The target was an OmpR/PhoB-type domain-containing protein from Enterobacterales.

Target sequence: MMERNLFGFIIDNDIQLDIANKRLVRINSLSPDKLVLFSAVTLNDAMMRLLVFLLLQHGNGEELSKNEILKKVWDDNHYSSSSQKLWQTVKELRLRLSAIGLPHDFIVNVRGSGYTLNNPVVTPLFYE

Starting antibody Fv, numbered sequentially along each chain: VH: QVQLVQSGAEVKKPGASVKVSCKASGYTFTQYAMEWVRQAPRQGLEWMGEIAAPNGKTRLNQKFKDRVTMTRDTSTSTVYMELSSLRSEDTAVYYCAREGEDFDGEYWGQGTLVTVSS VL: DIVMTQTPLSLSVTPGQPASISCRSSQSFKESDVVIELYWYLHKPGQPPQLLIYEASNRASGVPDRFSGSGSGTDFTLKISRVEAEDVGVYYCMQDLQRPVTFGGGTKVEIK

Modelled complex:
Amino acid sequence: MMERNLFGFIIDNDIQLDIANKRLVRINSLSPDKLVLFSAVTLNDAMMRLLVFLLLQHGNGEELSKNEILKKVWDDNHYSSSSQKLWQTVKELRLRLSAIGLPHDFIVNVRGSGYTLNNPVVTPLFYE
Amino acid sequence: QVQLVQSGAEVKKPGASVKVSCKASGYTFTQYAMEWVRQAPRQGLEWMGEIAAPNGKTRLNQKFKDRVTMTRDTSTSTVYMELSSLRSEDTAVYYCAREGEDFDGEYWGQGTLVTVSS
Amino acid sequence: DIVMTQTPLSLSVTPGQPASISCRSSQSFKESDVVIELYWYLHKPGQPPQLLIYEASNRASGVPDRFSGSGSGTDFTLKISRVEAEDVGVYYCMQDLQRPVTFGGGTKVEIK
Repeated sequence: MMERNLFGFIIDNDIQLDIANKRLVRINSLSPDKLVLFSAVTLNDAMMRLLVFLLLQHGNGEELSKNEILKKVWDDNHYSSSSQKLWQTVKELRLRLSAIGLPHDFIVNVRGSGYTLNNPVVTPLFYE
Repeated sequence: QVQLVQSGAEVKKPGASVKVSCKASGYTFTQYAMEWVRQAPRQGLEWMGEIAAPNGKTRLNQKFKDRVTMTRDTSTSTVYMELSSLRSEDTAVYYCAREGEDFDGEYWGQGTLVTVSS
Repeated sequence: DIVMTQTPLSLSVTPGQPASISCRSSQSFKESDVVIELYWYLHKPGQPPQLLIYEASNRASGVPDRFSGSGSGTDFTLKISRVEAEDVGVYYCMQDLQRPVTFGGGTKVEIK
């Protein structure tokens, strides 16, 4: 599998993830009866790596273990890992996703399989 | 406060079916899967399967896969486990449970006794 | 299916004395894994099971310091440094390494 110059994602045709700037940006207006939401939110490095990993694995049908997530998001990037770091990162990421208007169940915890996404429409964005 | 409240005890004859409910409160129901575990008299704990609340996707213990159906109703935050073709060895206390986070522990329903007798 | 074998099957302990329960897995947990999906539960009469130890060695919230877990590979141990009356019940190890989730056969702990 060759990943070229990935720079972001479009999520549910509403939100763009900007990897370089670690930012989620709402690109479509919500209906007038929605609560005021942030039009952009910033992610820290761990949240960004976790979200990118989950988005890349989206749609391939694989259940990801906690150990696979810890390896890819922390160990392969030369950070120490623990289940507490994963849990805290998911908690903080959920807050950011909710703030930009994604549903509370965007990330689902499945025992023994770690975390998966709740059936989003995901479009990866590449430089040419 | 997370709370799981199960339906009451059932008495069934062999060959019948039973449907146990588990009503969840105190958390975002659709963020977690729900587990089902049983304990027969004088036996240990046995995992039956799990259901992901947001989409209803299940993973079932192959021992039960032809006899167990798990469903959920997101509008009432309720999970159901139905066991068909009951046998006397299915007499057990049935528990629903939700995985906790690393330092919050786990959450279990109070248990539902299902008795299968001829 | 992964078989979890507990020893002893029962344990009669003088109050204040230590207890040790062994759990052996038919399949080894990898040394390279950060998370060891091995858990210990206490099932007291009339109550649902209670998580004591997660990931082989971490105490769950509210669990007293007298409980400790250890082990790796195929061999795991739950220790109670000083058994108290409230510790009576059946102890189970559980693996969540692969489906189906399986429990050990249980160890009944009683006060003598």

All structures and outcomes below were computed, and none was measured at the bench.

The first mutant combined VH E101Q with VL V34P. VH Glu101 had hydrogen-bonded to target Trp87, while VL Val34 had touched target Leu70 and made a backbone hydrogen bond to Asn67. With both adopted, the antibody was predicted to bind more tightly, and this became the current lead. The glutamine made little contact, but the proline rested against target Asn67, Leu70 and Lys71, and VL Asp33 gained a salt bridge to that lysine. Proline may have stiffened CDR-L1 against the target helix, though neither substitution was tested alone.

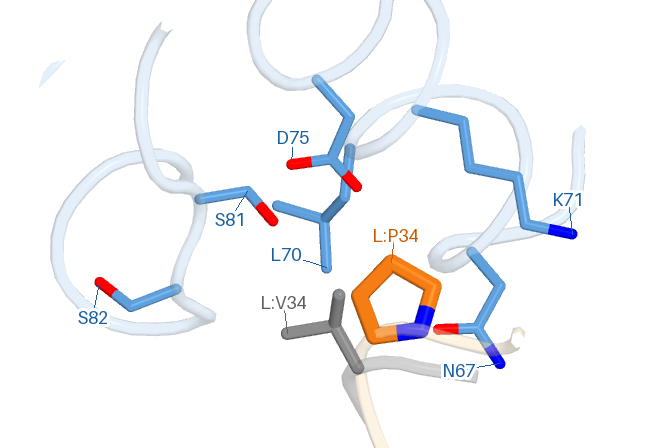
VL V34P near target Asn67, Leu70 and Lys71, with the old side chain gray, the new one orange and target residues blue. Throughout, dashed lines are the polar contacts of just the one model drawn; the description keeps to bonds found in a majority of the models.

VH F103P and VL P34L replaced a phenylalanine lying against target Ser83, Gln84 and Trp87 and the proline beside Asn67, Leu70 and Lys71. Placed in the current lead, the pair seemed unfavorable to predicted binding. VH Pro103 kept only target Trp87. The leucine reached target Asp75, but VL Asp33 lost its salt bridge. Reduced aromatic packing or a looser CDR-L1 could have been responsible.

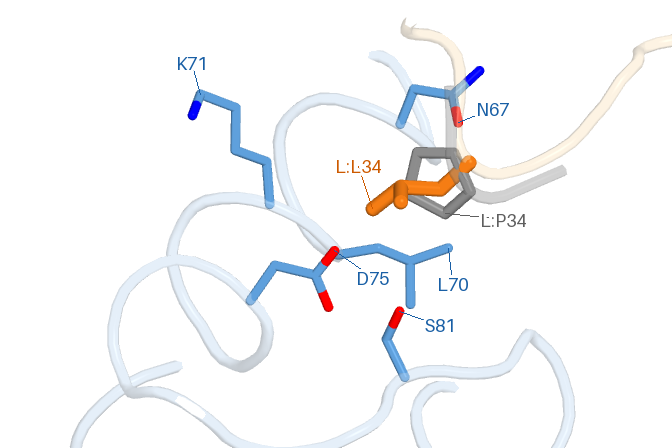
VL P34L beside target Asn67, Leu70, Lys71 and Asp75.

Next came VH F103D with VH D104F. The phenylalanine had covered target Ser83, Gln84 and Trp87, and the aspartate had hydrogen-bonded to that tryptophan. Under this swap, computed binding was essentially unaffected, and the lead stayed. VH Asp103 only grazed target Trp87, while VH Phe104 met target Gln84. The relocated ring may have compensated for the one removed.

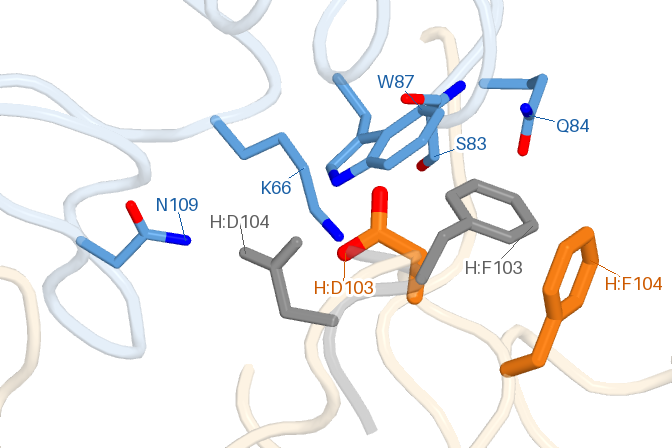
VH F103D and D104F near target Ser83, Gln84 and Trp87.

VH A53P changed a residue with no lasting target contact, while VH D102G removed a salt bridge to target Lys66 and a hydrogen bond to Tyr115. Once both were in place, the antibody was expected to bind more tightly, and they were carried forward. Neither new residue held a steady contact, but VH Ala33, Glu50 and Pro54 gained contacts with target Val110, Arg111 and Asp105, respectively. The benefit was probably indirect, since proline restricts a loop's backbone and glycine permits otherwise strained turns.

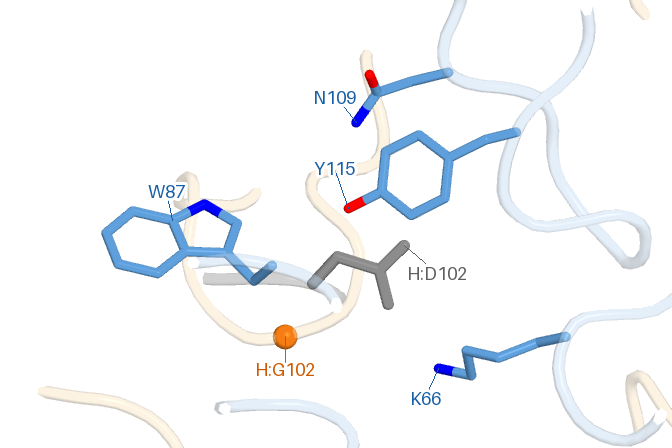
VH D102G with target Lys66, Trp87, Asn109 and Tyr115.

VH E99D shortened a glutamate lying against target Arg111, and VL P34I replaced the proline on target Asn67, Leu70 and Lys71. In the current lead, these appeared detrimental to modelled binding. The aspartate formed a salt bridge with the arginine, but the isoleucine packed only against target Leu70, and VL Asp33 lost its pairing with target Lys71. Those losses may have outweighed the new charge pair.

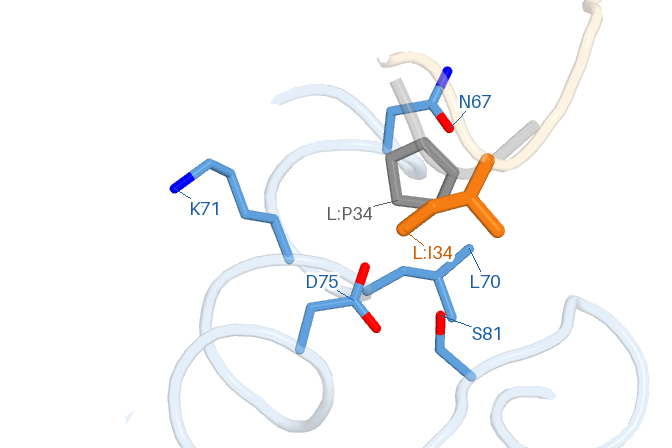
VL P34I beside target Asn67, Leu70 and Lys71.

VH D104W and VL D33Y replaced two aspartates, the first hydrogen-bonded to target Trp87 and the second salt-bridged to target Lys71. Under these substitutions, predicted binding was worse. The antibody shifted, bringing the new tryptophan to target Gly112 and taking VH Phe103 off target Trp87. The tyrosine touched the lysine but could not balance its charge. Both added bulk and lost charge were plausible causes.

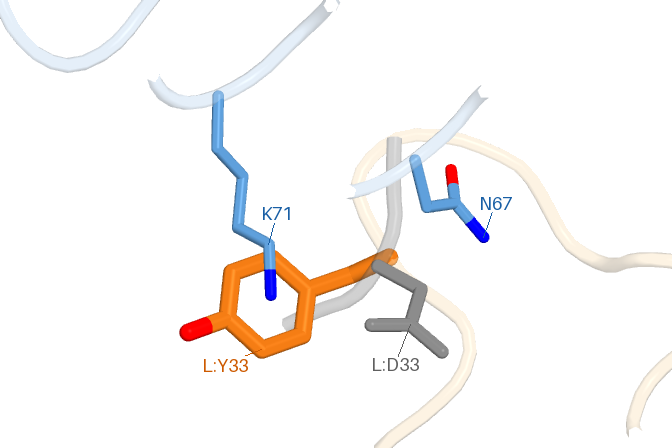
VL D33Y with target Asn67 and Lys71.

Another mutant joined VH F103N to VH D104W, altering two neighbors that had both contacted target Trp87. With this pair adopted, the antibody was predicted to bind far more loosely. Both new residues merely brushed target Arg111, and in the altered pose VH Thr30 lost target Asp105 and VH Gln31 its packing against target Arg94. Unlike the earlier phenylalanine at VH 104, the larger tryptophan apparently could not stand in for the missing ring.

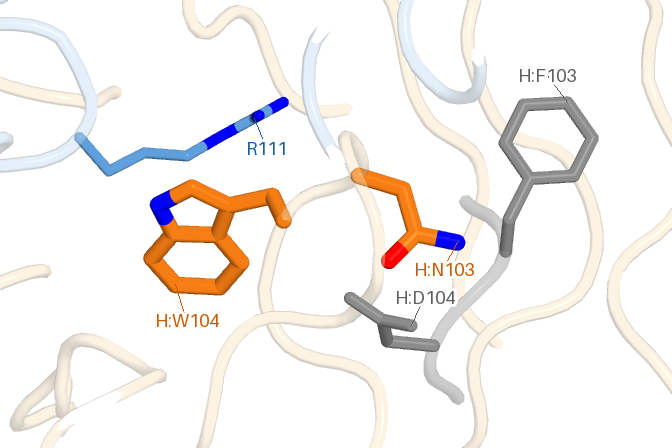
VH F103N and D104W near target Arg111, with the previous binder overlaid on the new pose.

VH Q101E was tried with VL P34G. The glutamine now hydrogen-bonded to the backbone of target Gly114 and touched Tyr115, while the proline lay on target Asn67, Leu70 and Lys71. The combination seemed strongly unfavorable to computed binding. The glutamate rested on target Trp87, which VH Phe103 no longer touched, and the glycine had no consistent partner. Both loops may have lost their fit.

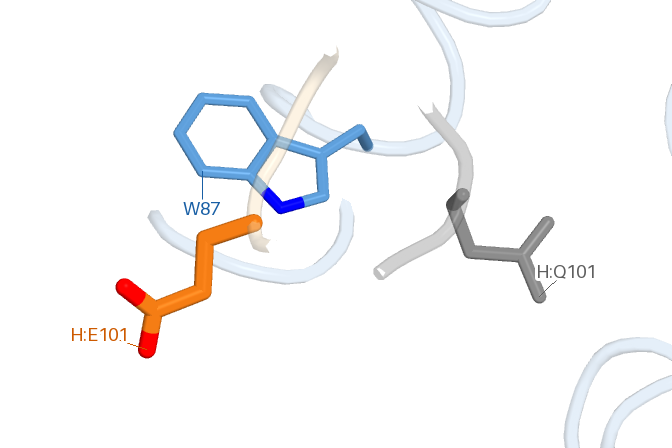
VH Q101E near target Trp87, with the previous binder superimposed on the new pose.

VH A33D and VH F103L changed an alanine touching target Val110 and backbone-bonded to Asn109, along with the ring on target Ser83, Gln84 and Trp87. Under this pair, modelled binding was far worse. The aspartate kept the backbone bond but lost the valine, the leucine lost target Ser83, and VH Asp104 stopped hydrogen-bonding to target Trp87. A charge beside a nonpolar valine was probably costly, though the leucine may have shared the blame.

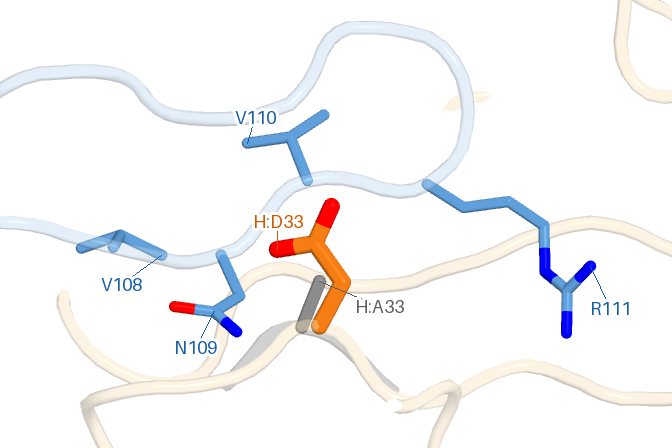
VH A33D alongside target Val108, Asn109, Val110 and Arg111.

VH Y32H and VL V101F replaced side chains resting on target Asn109 and Arg111, respectively. Once they were adopted, the antibody was predicted to bind far more tightly, and this mutant became the current lead. Both contacts persisted, and the histidine and VH Glu99 each gained a hydrogen bond to target Asn109. VH Thr28 also reached target His104. Histidine probably suited the polar asparagine, and phenylalanine may have offered the arginine a cation–π partner, but their contributions were not separated.

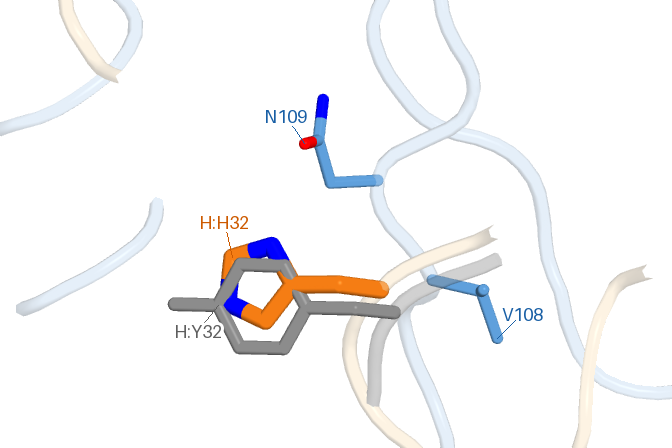
VH Y32H beside target Val108 and Asn109.

VH F103T removed the ring from target Gln84 and Trp87, and VH E106W removed a salt bridge to target Arg111. In the current lead, they appeared highly unfavorable to predicted binding. No reliable bound arrangement emerged, so new contacts could not be assigned. Losing aromatic packing and a charge pair together was a possible explanation.

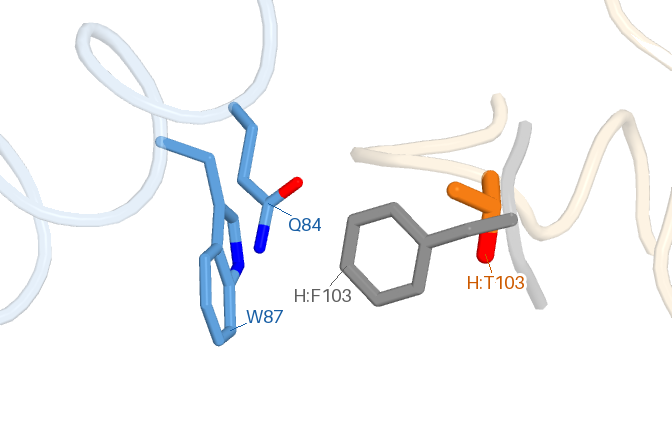
VH F103T near target Gln84 and Trp87, with the mutant laid onto the earlier design's pose.

VH Q31L came with VL V35L. The glutamine had contacted target Arg94 and hydrogen-bonded to the His104 backbone, and the valine had touched target Leu70. Under these substitutions, computed binding was about the same, and neither was kept. VH Leu31 lay against target Arg94, His104 and Asp105, and VL Leu35 added target Lys66. Their respective backbone bonds to target Asn109 and Asn67 survived. Extra packing may have balanced the lost polar contacts, including the salt bridge from VL Glu55 to target Lys66.

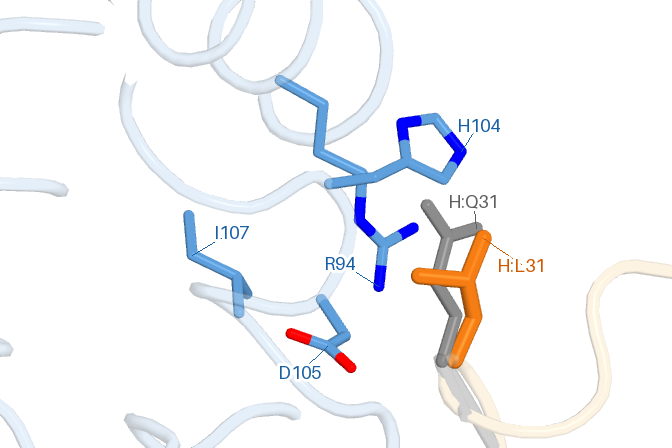
VH Q31L among target Arg94, His104 and Asp105.

VH R59Y removed a salt bridge to target Glu63, and VL P34E replaced the proline against target Asn67, Leu70 and Lys71. With both in place, the antibody was expected to bind more loosely. The tyrosine found target Val110, the glutamate sat near target Asp75, and VL Asp33 lost its lysine partner. Two broken salt bridges and repulsion between acids likely accounted for the decline.

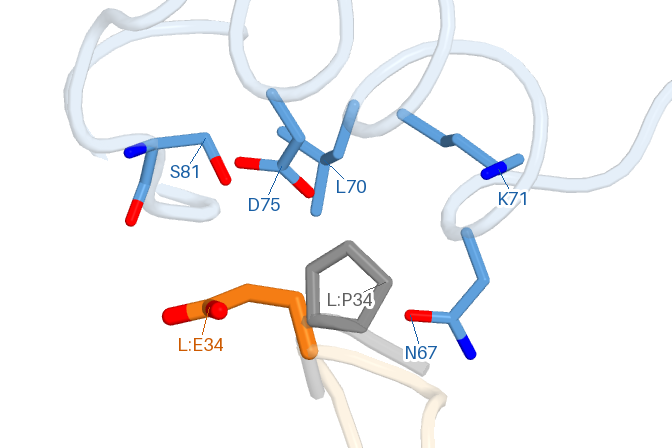
VL P34E near target Leu70, Asp75 and Ser81.

VH E99D and VL P34I were then retried in the newer lead, where the glutamate contacted target Asn109 as well as Arg111 and the proline's partners were unchanged. The pair again seemed unfavorable to modelled binding. The aspartate paired with the arginine, and the isoleucine reached target Leu70, Lys71 and Asp75. However, neither VH Asp99 nor VH His32 hydrogen-bonded to target Asn109, which may have added to any cost of losing the proline.

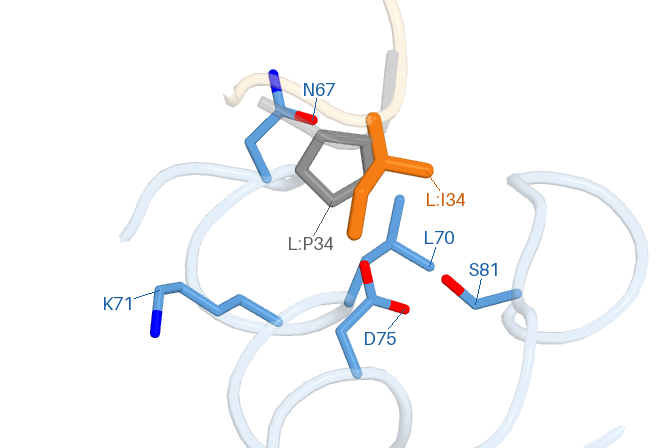
VL P34I with target Leu70, Lys71 and Asp75.

VL E37L and VL Y39D altered peripheral residues, the glutamate skimming target Lys66, Asn67 and Gly112 and the tyrosine skimming target Lys66 and Arg111. Under this pair, predicted binding was practically unchanged, so the lead was retained. The leucine stayed peripheral, while the aspartate formed a salt bridge with target Arg111. That arginine already had acidic partners, so another perhaps added little.

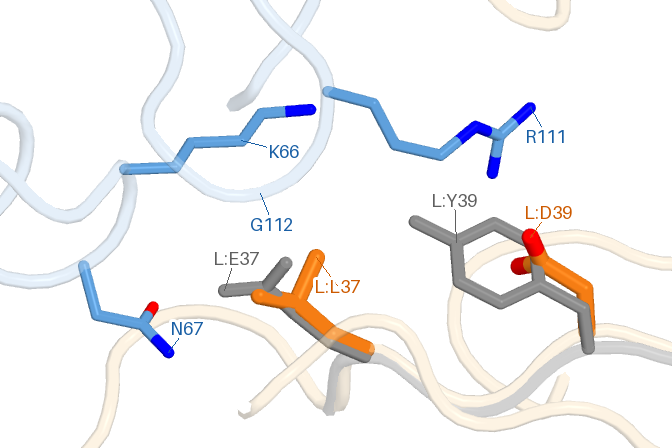
VL E37L and Y39D near target Lys66, Asn67, Arg111 and Gly112.

VH P54T and VL P34A replaced two prolines, one on target Asp105, Val108 and Asn118, the other on target Asn67, Leu70 and Lys71. Once both were changed, the antibody was computed to bind more loosely. The threonine kept the same partners, but the alanine lost target Lys71, and VH Gln31 and His32 each lost a hydrogen bond. Greater loop flexibility was a plausible cause.

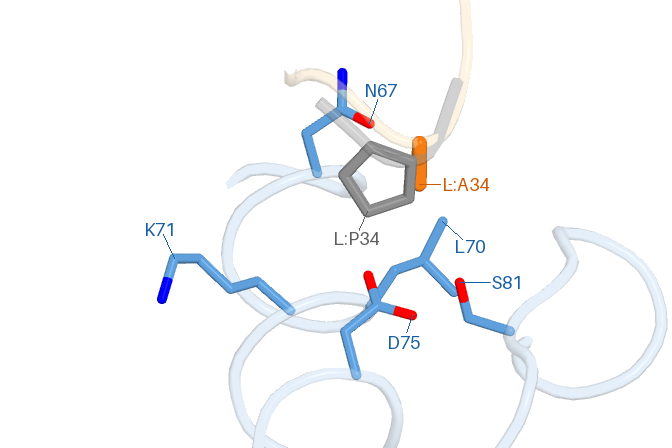
VL P34A beside target Asn67, Leu70 and Lys71.

VH Q31E accompanied VL P34L. The glutamine had engaged target Arg94, His104 and Asn109, and the proline target Asn67, Leu70 and Lys71. Placed in the current lead, these seemed very unfavorable to predicted binding. The glutamate gained a salt bridge to target Arg94 but lost the bond to the His104 backbone, probably because a carboxylate cannot donate a hydrogen bond. The leucine touched target Leu70 and Asp75, and VL Asp33 lost its salt bridge. These contacts did not fully explain the size of the drop.

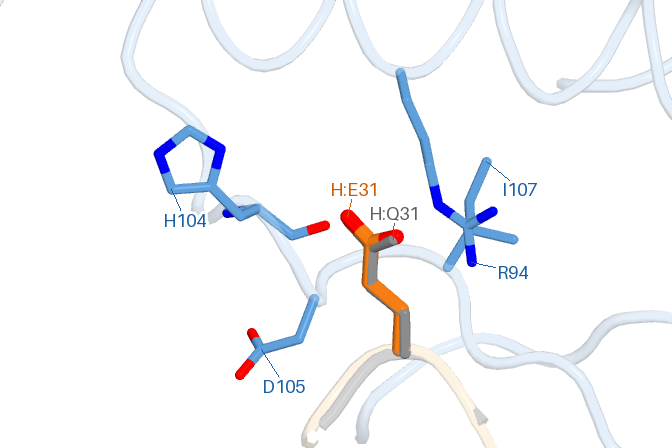
VH Q31E among target Arg94, His104 and Asp105.

The best design overall carried VH Y32H, A53P, E101Q and D102G with VL V34P and V101F. It had a confidently modelled interface and was predicted to bind far better than the start.

Final sequences: VH: QVQLVQSGAEVKKPGASVKVSCKASGYTFTQHAMEWVRQAPRQGLEWMGEIAPPNGKTRLNQKFKDRVTMTRDTSTSTVYMELSSLRSEDTAVYYCAREGQGFDGEYWGQGTLVTVSS VL: DIVMTQTPLSLSVTPGQPASISCRSSQSFKESDPVIELYWYLHKPGQPPQLLIYEASNRASGVPDRFSGSGSGTDFTLKISRVEAEDVGVYYCMQDLQRPFTFGGGTKVEIK

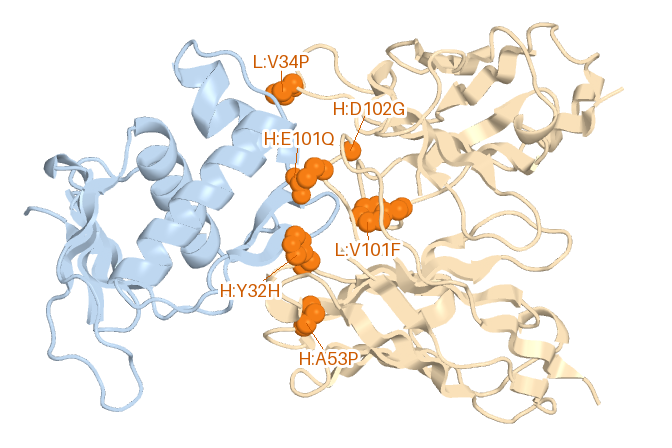
The final complex, with the target pale blue, the binder pale orange and side chains that differ from the start as orange spheres.

Because substitutions always came in pairs, preferences at single positions remained inferences. The predictions favored a binder anchored on the target stretch from Asn109 to Arg111. VH His32 and Glu99 supplied hydrogen bonds to the asparagine, and small, nonpolar VH Ala33 paired with its backbone. The arginine was surrounded by acids, notably VH Glu106 and VL Asp96, and by aromatic VL Phe101.

On the target helices, the predictions favored proline at VL 34, an acid at VL 33 for target Lys71, and phenylalanine at VH 103 against target Gln84 and Trp87, although moving that ring to VH 104 was tolerated. The preferred design also had VH Pro53 and Pro54, neutral VH Gln101 and Gly102, and basic VH Arg59 facing target Glu63. The predictions argued against replacing VL Pro34, removing the CDR-H3 phenylalanine outright, placing tryptophan at VH 104 or 106, or putting acids at VH 31 or 33. An added salt bridge was no guarantee of better predicted binding, especially where existing hydrogen bonds or packing were lost.